Biochemist: Which surface of the target does this minibinder cover?

Structural biologist: It covers a set of strands and neighbouring loops on the molecular chaperone Tir, from the Bacteroidota/Chlorobiota group, where hydrophobic side chains lie beside acidic ones.

Biochemist: Here is the target, possibly a single domain: MAATRTEEDLDTFQTISNWLGDIGLITTKTDPEDALFVVEDEERGISNLVIDCEDPIVEIQQAIMGVPEGADTEHLFERLLQMNGALVHGAFVLSEDGTQIRFRDTLRLATLDLEELRGTINALHFGLEEYGDELIDLRRSLD

And the starting binder: SRSLRRVEELLEAAEFAAPLPEGREEALELARQAEEEVERSVGSASLEDLRRMLKALKRVQGLGFGPEGQIIVYRMIRRVKRRIAELEAQ

The two are predicted to dock like this:
Amino acid sequence: MAATRTEEDLDTFQTISNWLGDIGLITTKTDPEDALFVVEDEERGISNLVIDCEDPIVEIQQAIMGVPEGADTEHLFERLLQMNGALVHGAFVLSEDGTQIRFRDTLRLATLDLEELRGTINALHFGLEEYGDELIDLRRSLD
Amino acid sequence: SRSLRRVEELLEAAEFAAPLPEGREEALELARQAEEEVERSVGSASLEDLRRMLKALKRVQGLGFGPEGQIIVYRMIRRVKRRIAELEAQ
């Protein structure tokens, strides 16, 4: 893989890096060869947001909360589904093993532009602002 | 396989170390060792083992390894997913 990285791939990485800066996110770590970014913005509640650019998609994910084993999750999952109905982009999702709730969105790399990326970031911010206190209360109710 | 079990053990140990005082550096080192094992074994691993590796990696995705640890886990996930796709295309 590394031996086939081209100037086109590096241009794409730099373009996305510039867009993340324009959106006001702080890049805390990158992997240019694999086109991975870890970004944050404490004021918007964005923490360890991973942007994983793997043609044909860009996956954008942030961990939201853990789900304790054996927890009574019926109300939590109902509320998450309802919250997702209000999100314009992305969704709160459950990990495959059922142990973690994440915000997740995917975008098409071929048509990605600044405004598409900003849209996902705005959706995450909206979700955290609108539902953050409820998410905290829901998490505490699982204990 | 031995490689699958080694990767699973390293990731589990990293998961337990990460929230402990001073545990972040230990968790990061364990994640690096898991990456070495994935790199060593991914080309020869069976599809069943690769799918199990992927499941184990996704379990620790987003945990408190810090930004460097996140990159290492996502790199492993990408490598394993790519190999699975290669085998499924045959």

How do they meet?

Structural biologist: The binder's fourth helix crosses target L36, V38 and V50, while the end of its third helix lies by target D97 and R102. All structures and outcomes here come from computing and comparing models, with nothing measured.

Biochemist: What does the first step, R59→H/R82→H, do?

Structural biologist: It is predicted to be beneficial and becomes the running best. In helix three, H59 keeps the arginine's contact with target D97 and adds a hydrogen bond. Position 82, in helix four, has no lasting contact either way, while binder R78 gains a salt bridge to target D34. Either replacement could be responsible.

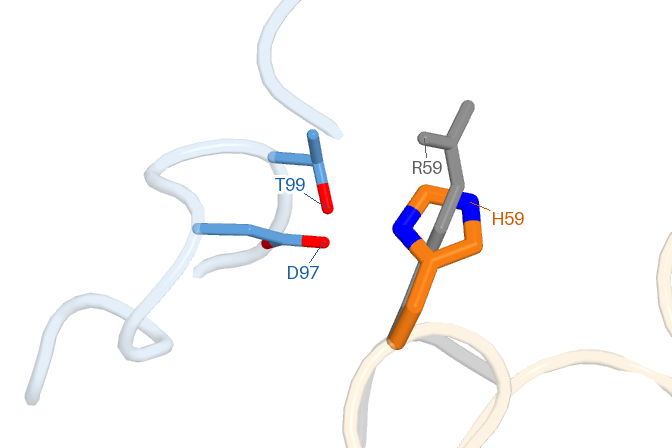
Binder R59→H, with the old side chain gray, the new one orange, and target D97 and T99 blue. Each close-up shows one of several predicted models, with close polar atoms joined by dashes; some don't hold up in repeat predictions, and the text doesn't count them.

Biochemist: And H59→V/R75→V on that design?

Structural biologist: The predicted effect is strongly negative, and the binder cannot be placed reliably. Valine's side chain can reproduce neither H59's hydrogen bond to target D97 nor the salt bridge from R75, in helix four, to target D31.

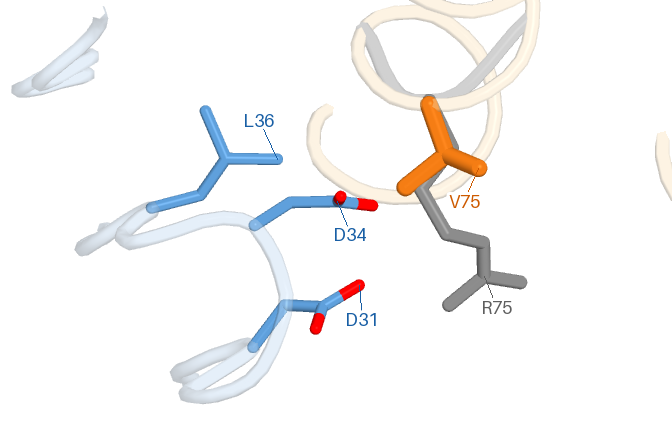
Binder R75→V overlaid on the earlier pose, near target D31, D34 and L36.

Biochemist: What about K81→R/E86→A, in helix four?

Structural biologist: The predicted effect is positive, so both carry forward. R81 keeps the lysine's salt bridge to target E54, perhaps with better geometry from its broader charged group. Position 86 stays out of contact, and binder H82 gains a hydrogen bond to target E54.

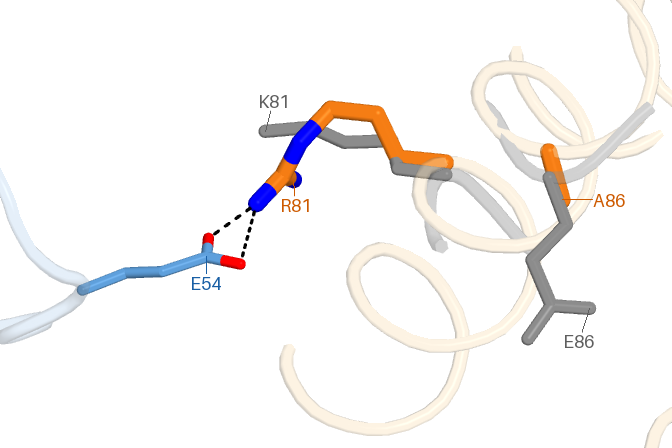
Binder K81→R/E86→A with target E54.

Biochemist: How does R75→Q/R79→D fare?

Structural biologist: It is predicted to be strongly deleterious, leaving no dependable pose. Glutamine lacks the charge that paired R75 with target D31. Binder R79 had no steady contact, but an aspartate there may be repelled by this acidic surface.

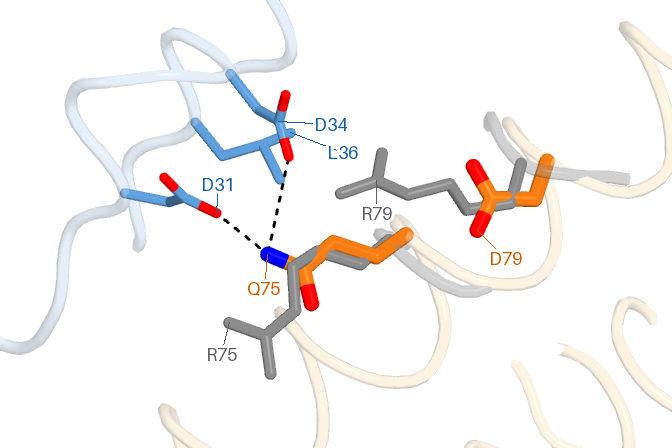
Binder R75→Q/R79→D near target D31, D34 and L36.

Biochemist: And P67→S/Y74→R?

Structural biologist: Sharply negative in the prediction, with the placement uncertain. In helix four, P67 rested on target T28 and V38, while Y74 lay against target L36, V50 and D52 and hydrogen-bonded to target Q61. More polar side chains probably cover that largely hydrophobic patch poorly.

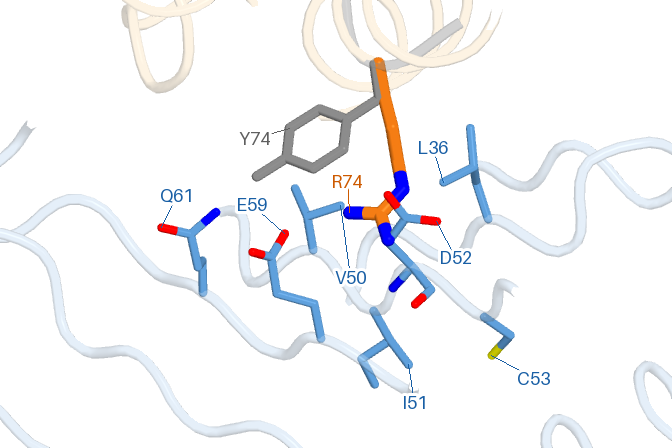
Binder Y74→R on the earlier pose, with target residues including L36, V50, D52 and Q61.

Biochemist: What follows from Y74→Q/R78→Y?

Structural biologist: A large negative effect is predicted, and no convincing complex forms. Y74's ring is gone, as is the charge through which R78, a turn further along, paired with target D34, D52 and E54. Either loss might suffice.

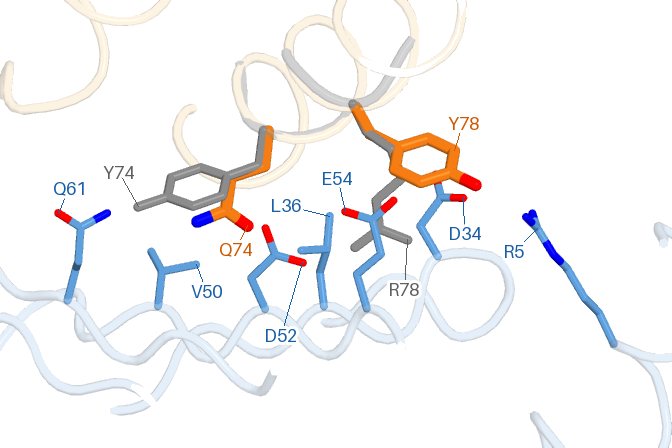
Binder Y74→Q/R78→Y on the earlier pose, with target residues including D34, L36, V50, D52 and E54.

Biochemist: What about E68→Q/R81→L?

Structural biologist: That pair is predicted to be highly deleterious, with no reliable pose. E68, early in helix four, lay against target K29, where a negative charge plausibly helps. Leucine cannot keep R81's salt bridge to target E54.

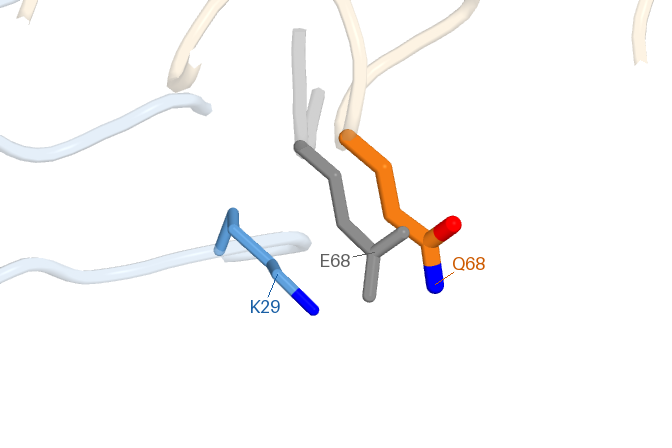
Binder E68→Q beside target K29.

Biochemist: And R75→F/R78→Q?

Structural biologist: The predicted effect is strongly negative, and the binder's position is unresolved. These arginines formed salt bridges with target D31, D34, D52 and E54, so neutral replacements presumably leave that cluster short of partners.

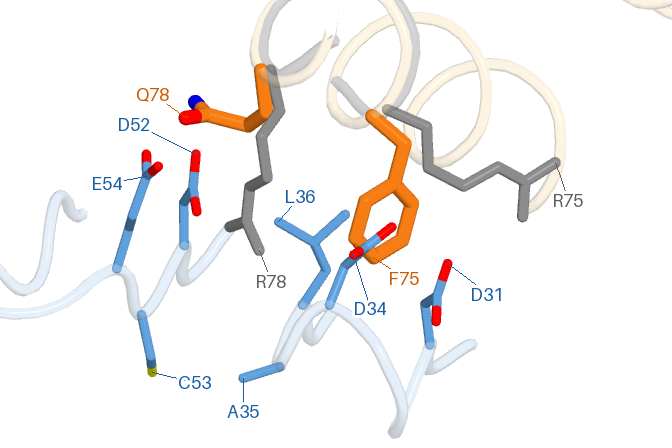
Binder R75→F/R78→Q on the earlier pose, with target residues including D31, D34, D52 and E54.

Biochemist: How about R75→Q/H82→Y?

Structural biologist: It is predicted to be very deleterious, again without a trustworthy pose. The bridge to target D31 is forfeited, and tyrosine may not mimic H82's hydrogen bond to target E54. Every R75 replacement so far fares badly, though always alongside another change.

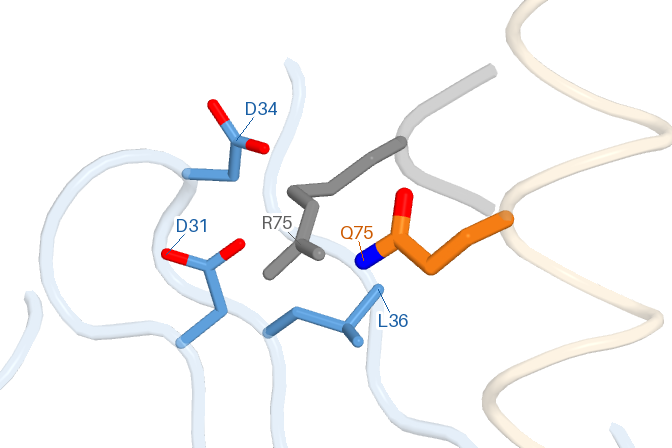
Binder R75→Q near target D31, D34 and L36.

Biochemist: What does R32→K/A85→E do?

Structural biologist: This step is predicted to be beneficial and gives the new running best. Neither position 32 in helix two nor 85 in helix four steadily touches the target, before or after, so contacts don't explain the gain.

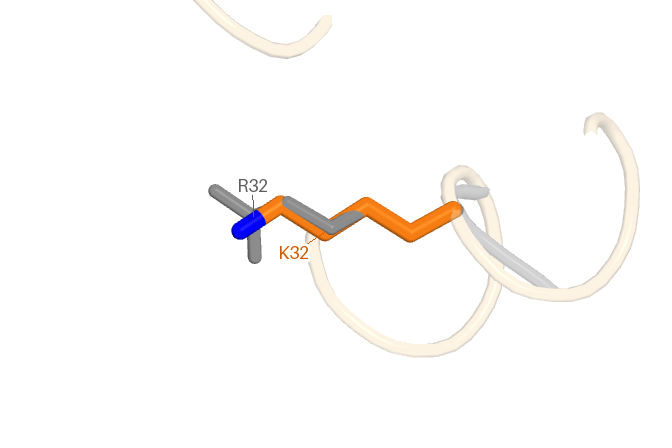
Binder R32→K, with no target residue close enough to draw.

Biochemist: And Q70→H/I72→V, in helix four?

Structural biologist: The prediction is strongly negative, with no settled placement. Q70 sat against target V50, where a rigid ring may fit less well than flexible glutamine. I72 had no lasting target contact, though shortening it could affect the binder's own packing.

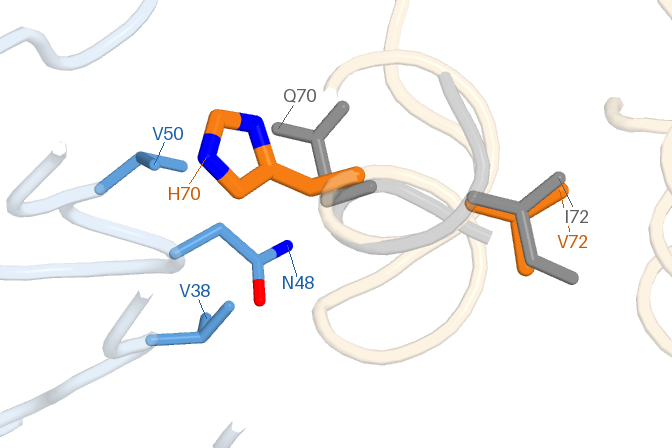
Binder Q70→H/I72→V on the earlier pose, near target V38, N48 and V50.

Biochemist: What about K58→R/H59→Y, in helix three?

Structural biologist: It is predicted to be severely deleterious, leaving the pose uncertain. K58 made a backbone hydrogen bond with target R102, which arginine could in principle retain. H59 bonded to target D97 and touched T99, so tyrosine may be too large, but the effects aren't separated.

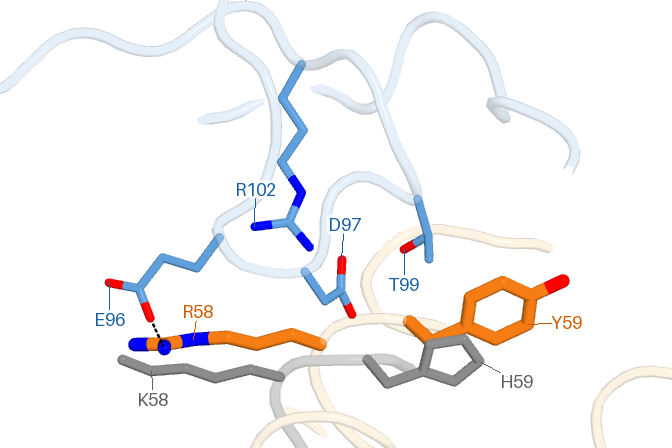
Binder K58→R/H59→Y with target E96, D97, T99 and R102.

Biochemist: How does L20→Y/G43→Q turn out?

Structural biologist: Its predicted effect is positive, and both are kept. Position 20 in a loop and 43 in helix two make no steady target contact in either form, leaving the gain unexplained. Glutamine does suit a helix better than glycine, which might help indirectly.

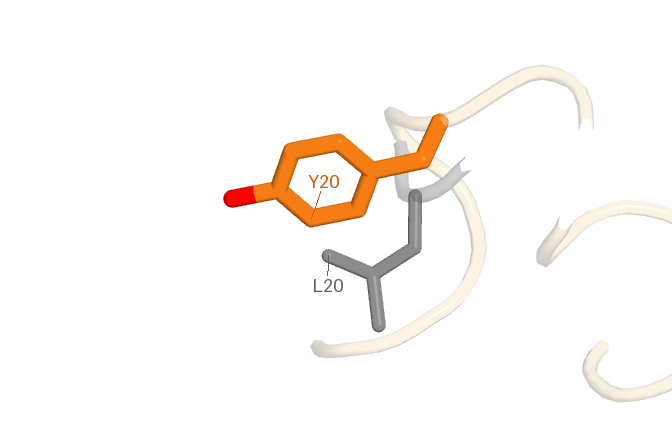
Binder L20→Y, with no target residue within drawing range.

Biochemist: And E39→D/Q70→H?

Structural biologist: A large negative effect is predicted. Position 39, in helix two, stays off the target. H70 keeps the contact with target V50 and adds N48, but binder H59 loses touch with target T99, perhaps because the binder shifts. Both steps containing H70 do poorly, which casts suspicion on it without isolating it.

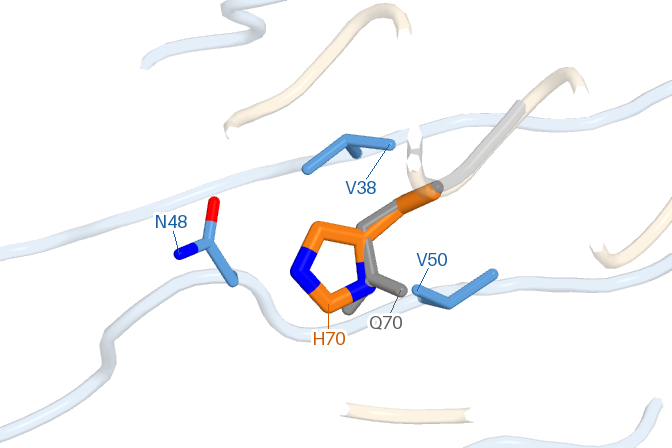
Binder Q70→H beside target V38, N48 and V50.

Biochemist: What happens with Q70→S/I71→F?

Structural biologist: It is predicted to be strongly deleterious, and no clear pose emerges. I71 nestled among target K29, T30, D31, L36 and V38. Phenylalanine may overcrowd that site, while serine at 70 may fall short of target V50.

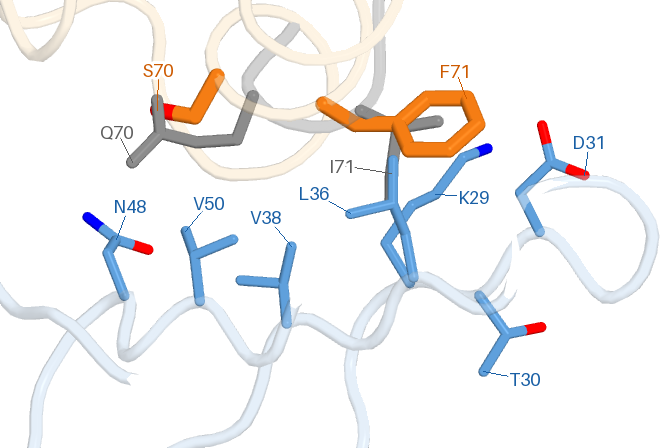
Binder Q70→S/I71→F with target residues including K29, L36, V38 and V50.

Biochemist: And P67→V/R81→H?

Structural biologist: The predicted effect is heavily negative, with the binder's placement in doubt. P67 fitted against target T28, K29 and V38, and its ring may also help start the helix. Histidine, shorter and mostly neutral, probably cannot sustain R81's salt bridge to target E54.

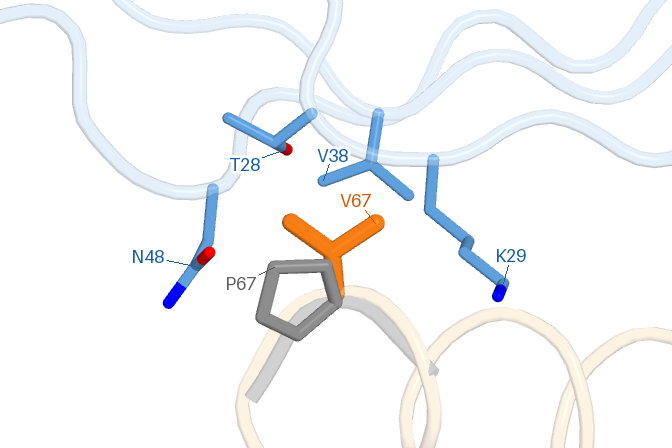
Binder P67→V on the earlier pose, near target T28, K29, V38 and N48.

Biochemist: Which design is best overall?

Structural biologist: The one carrying L20→Y/R32→K/G43→Q/R59→H/K81→R/R82→H/A85→E/E86→A. Its predicted improvement over the start is large, and its interface is modelled with confidence. Its sequence is: SRSLRRVEELLEAAEFAAPYPEGREEALELAKQAEEEVERSVQSASLEDLRRMLKALKHVQGLGFGPEGQIIVYRMIRRVRHRIEALEAQ

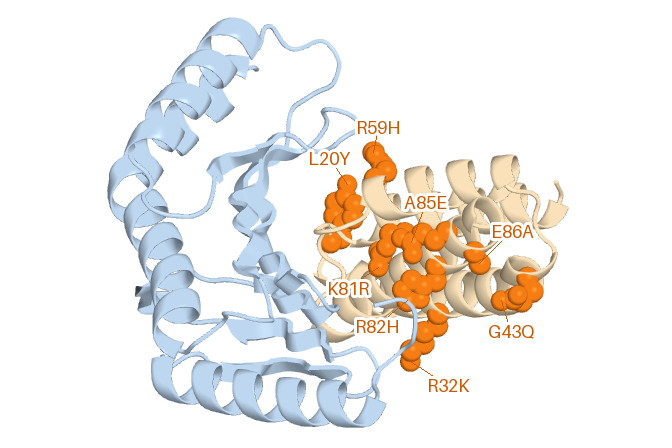
The final complex, with the target pale blue, the binder pale orange and side chains differing from the start as orange spheres.

Biochemist: So what does this target want from a binder?

Structural biologist: The predictions favor a helix that lays P67, I71 and Y74 over the patch around target L36, V38 and V50, with flexible Q70 alongside and E68 by target K29. Further along, they favor positive charge: binder R75 pairs with target D31, R78 with target D34, D52 and E54, R79 with target D34, and R81 with target E54, which also hydrogen-bonds to binder H82. At the other contact area, a compact polar H59 suits target D97 and T99, binder K58 pairs with target E96, and binder K58 and Q61 both hydrogen-bond to target R102.

They disfavor neutral replacements for the arginines at 75, 78 and 81, losing the rings at 67 and 74, histidine at 70, and larger aromatics at 59 or 71. Since every step changes a pair of residues, each of these single-position preferences remains an inference.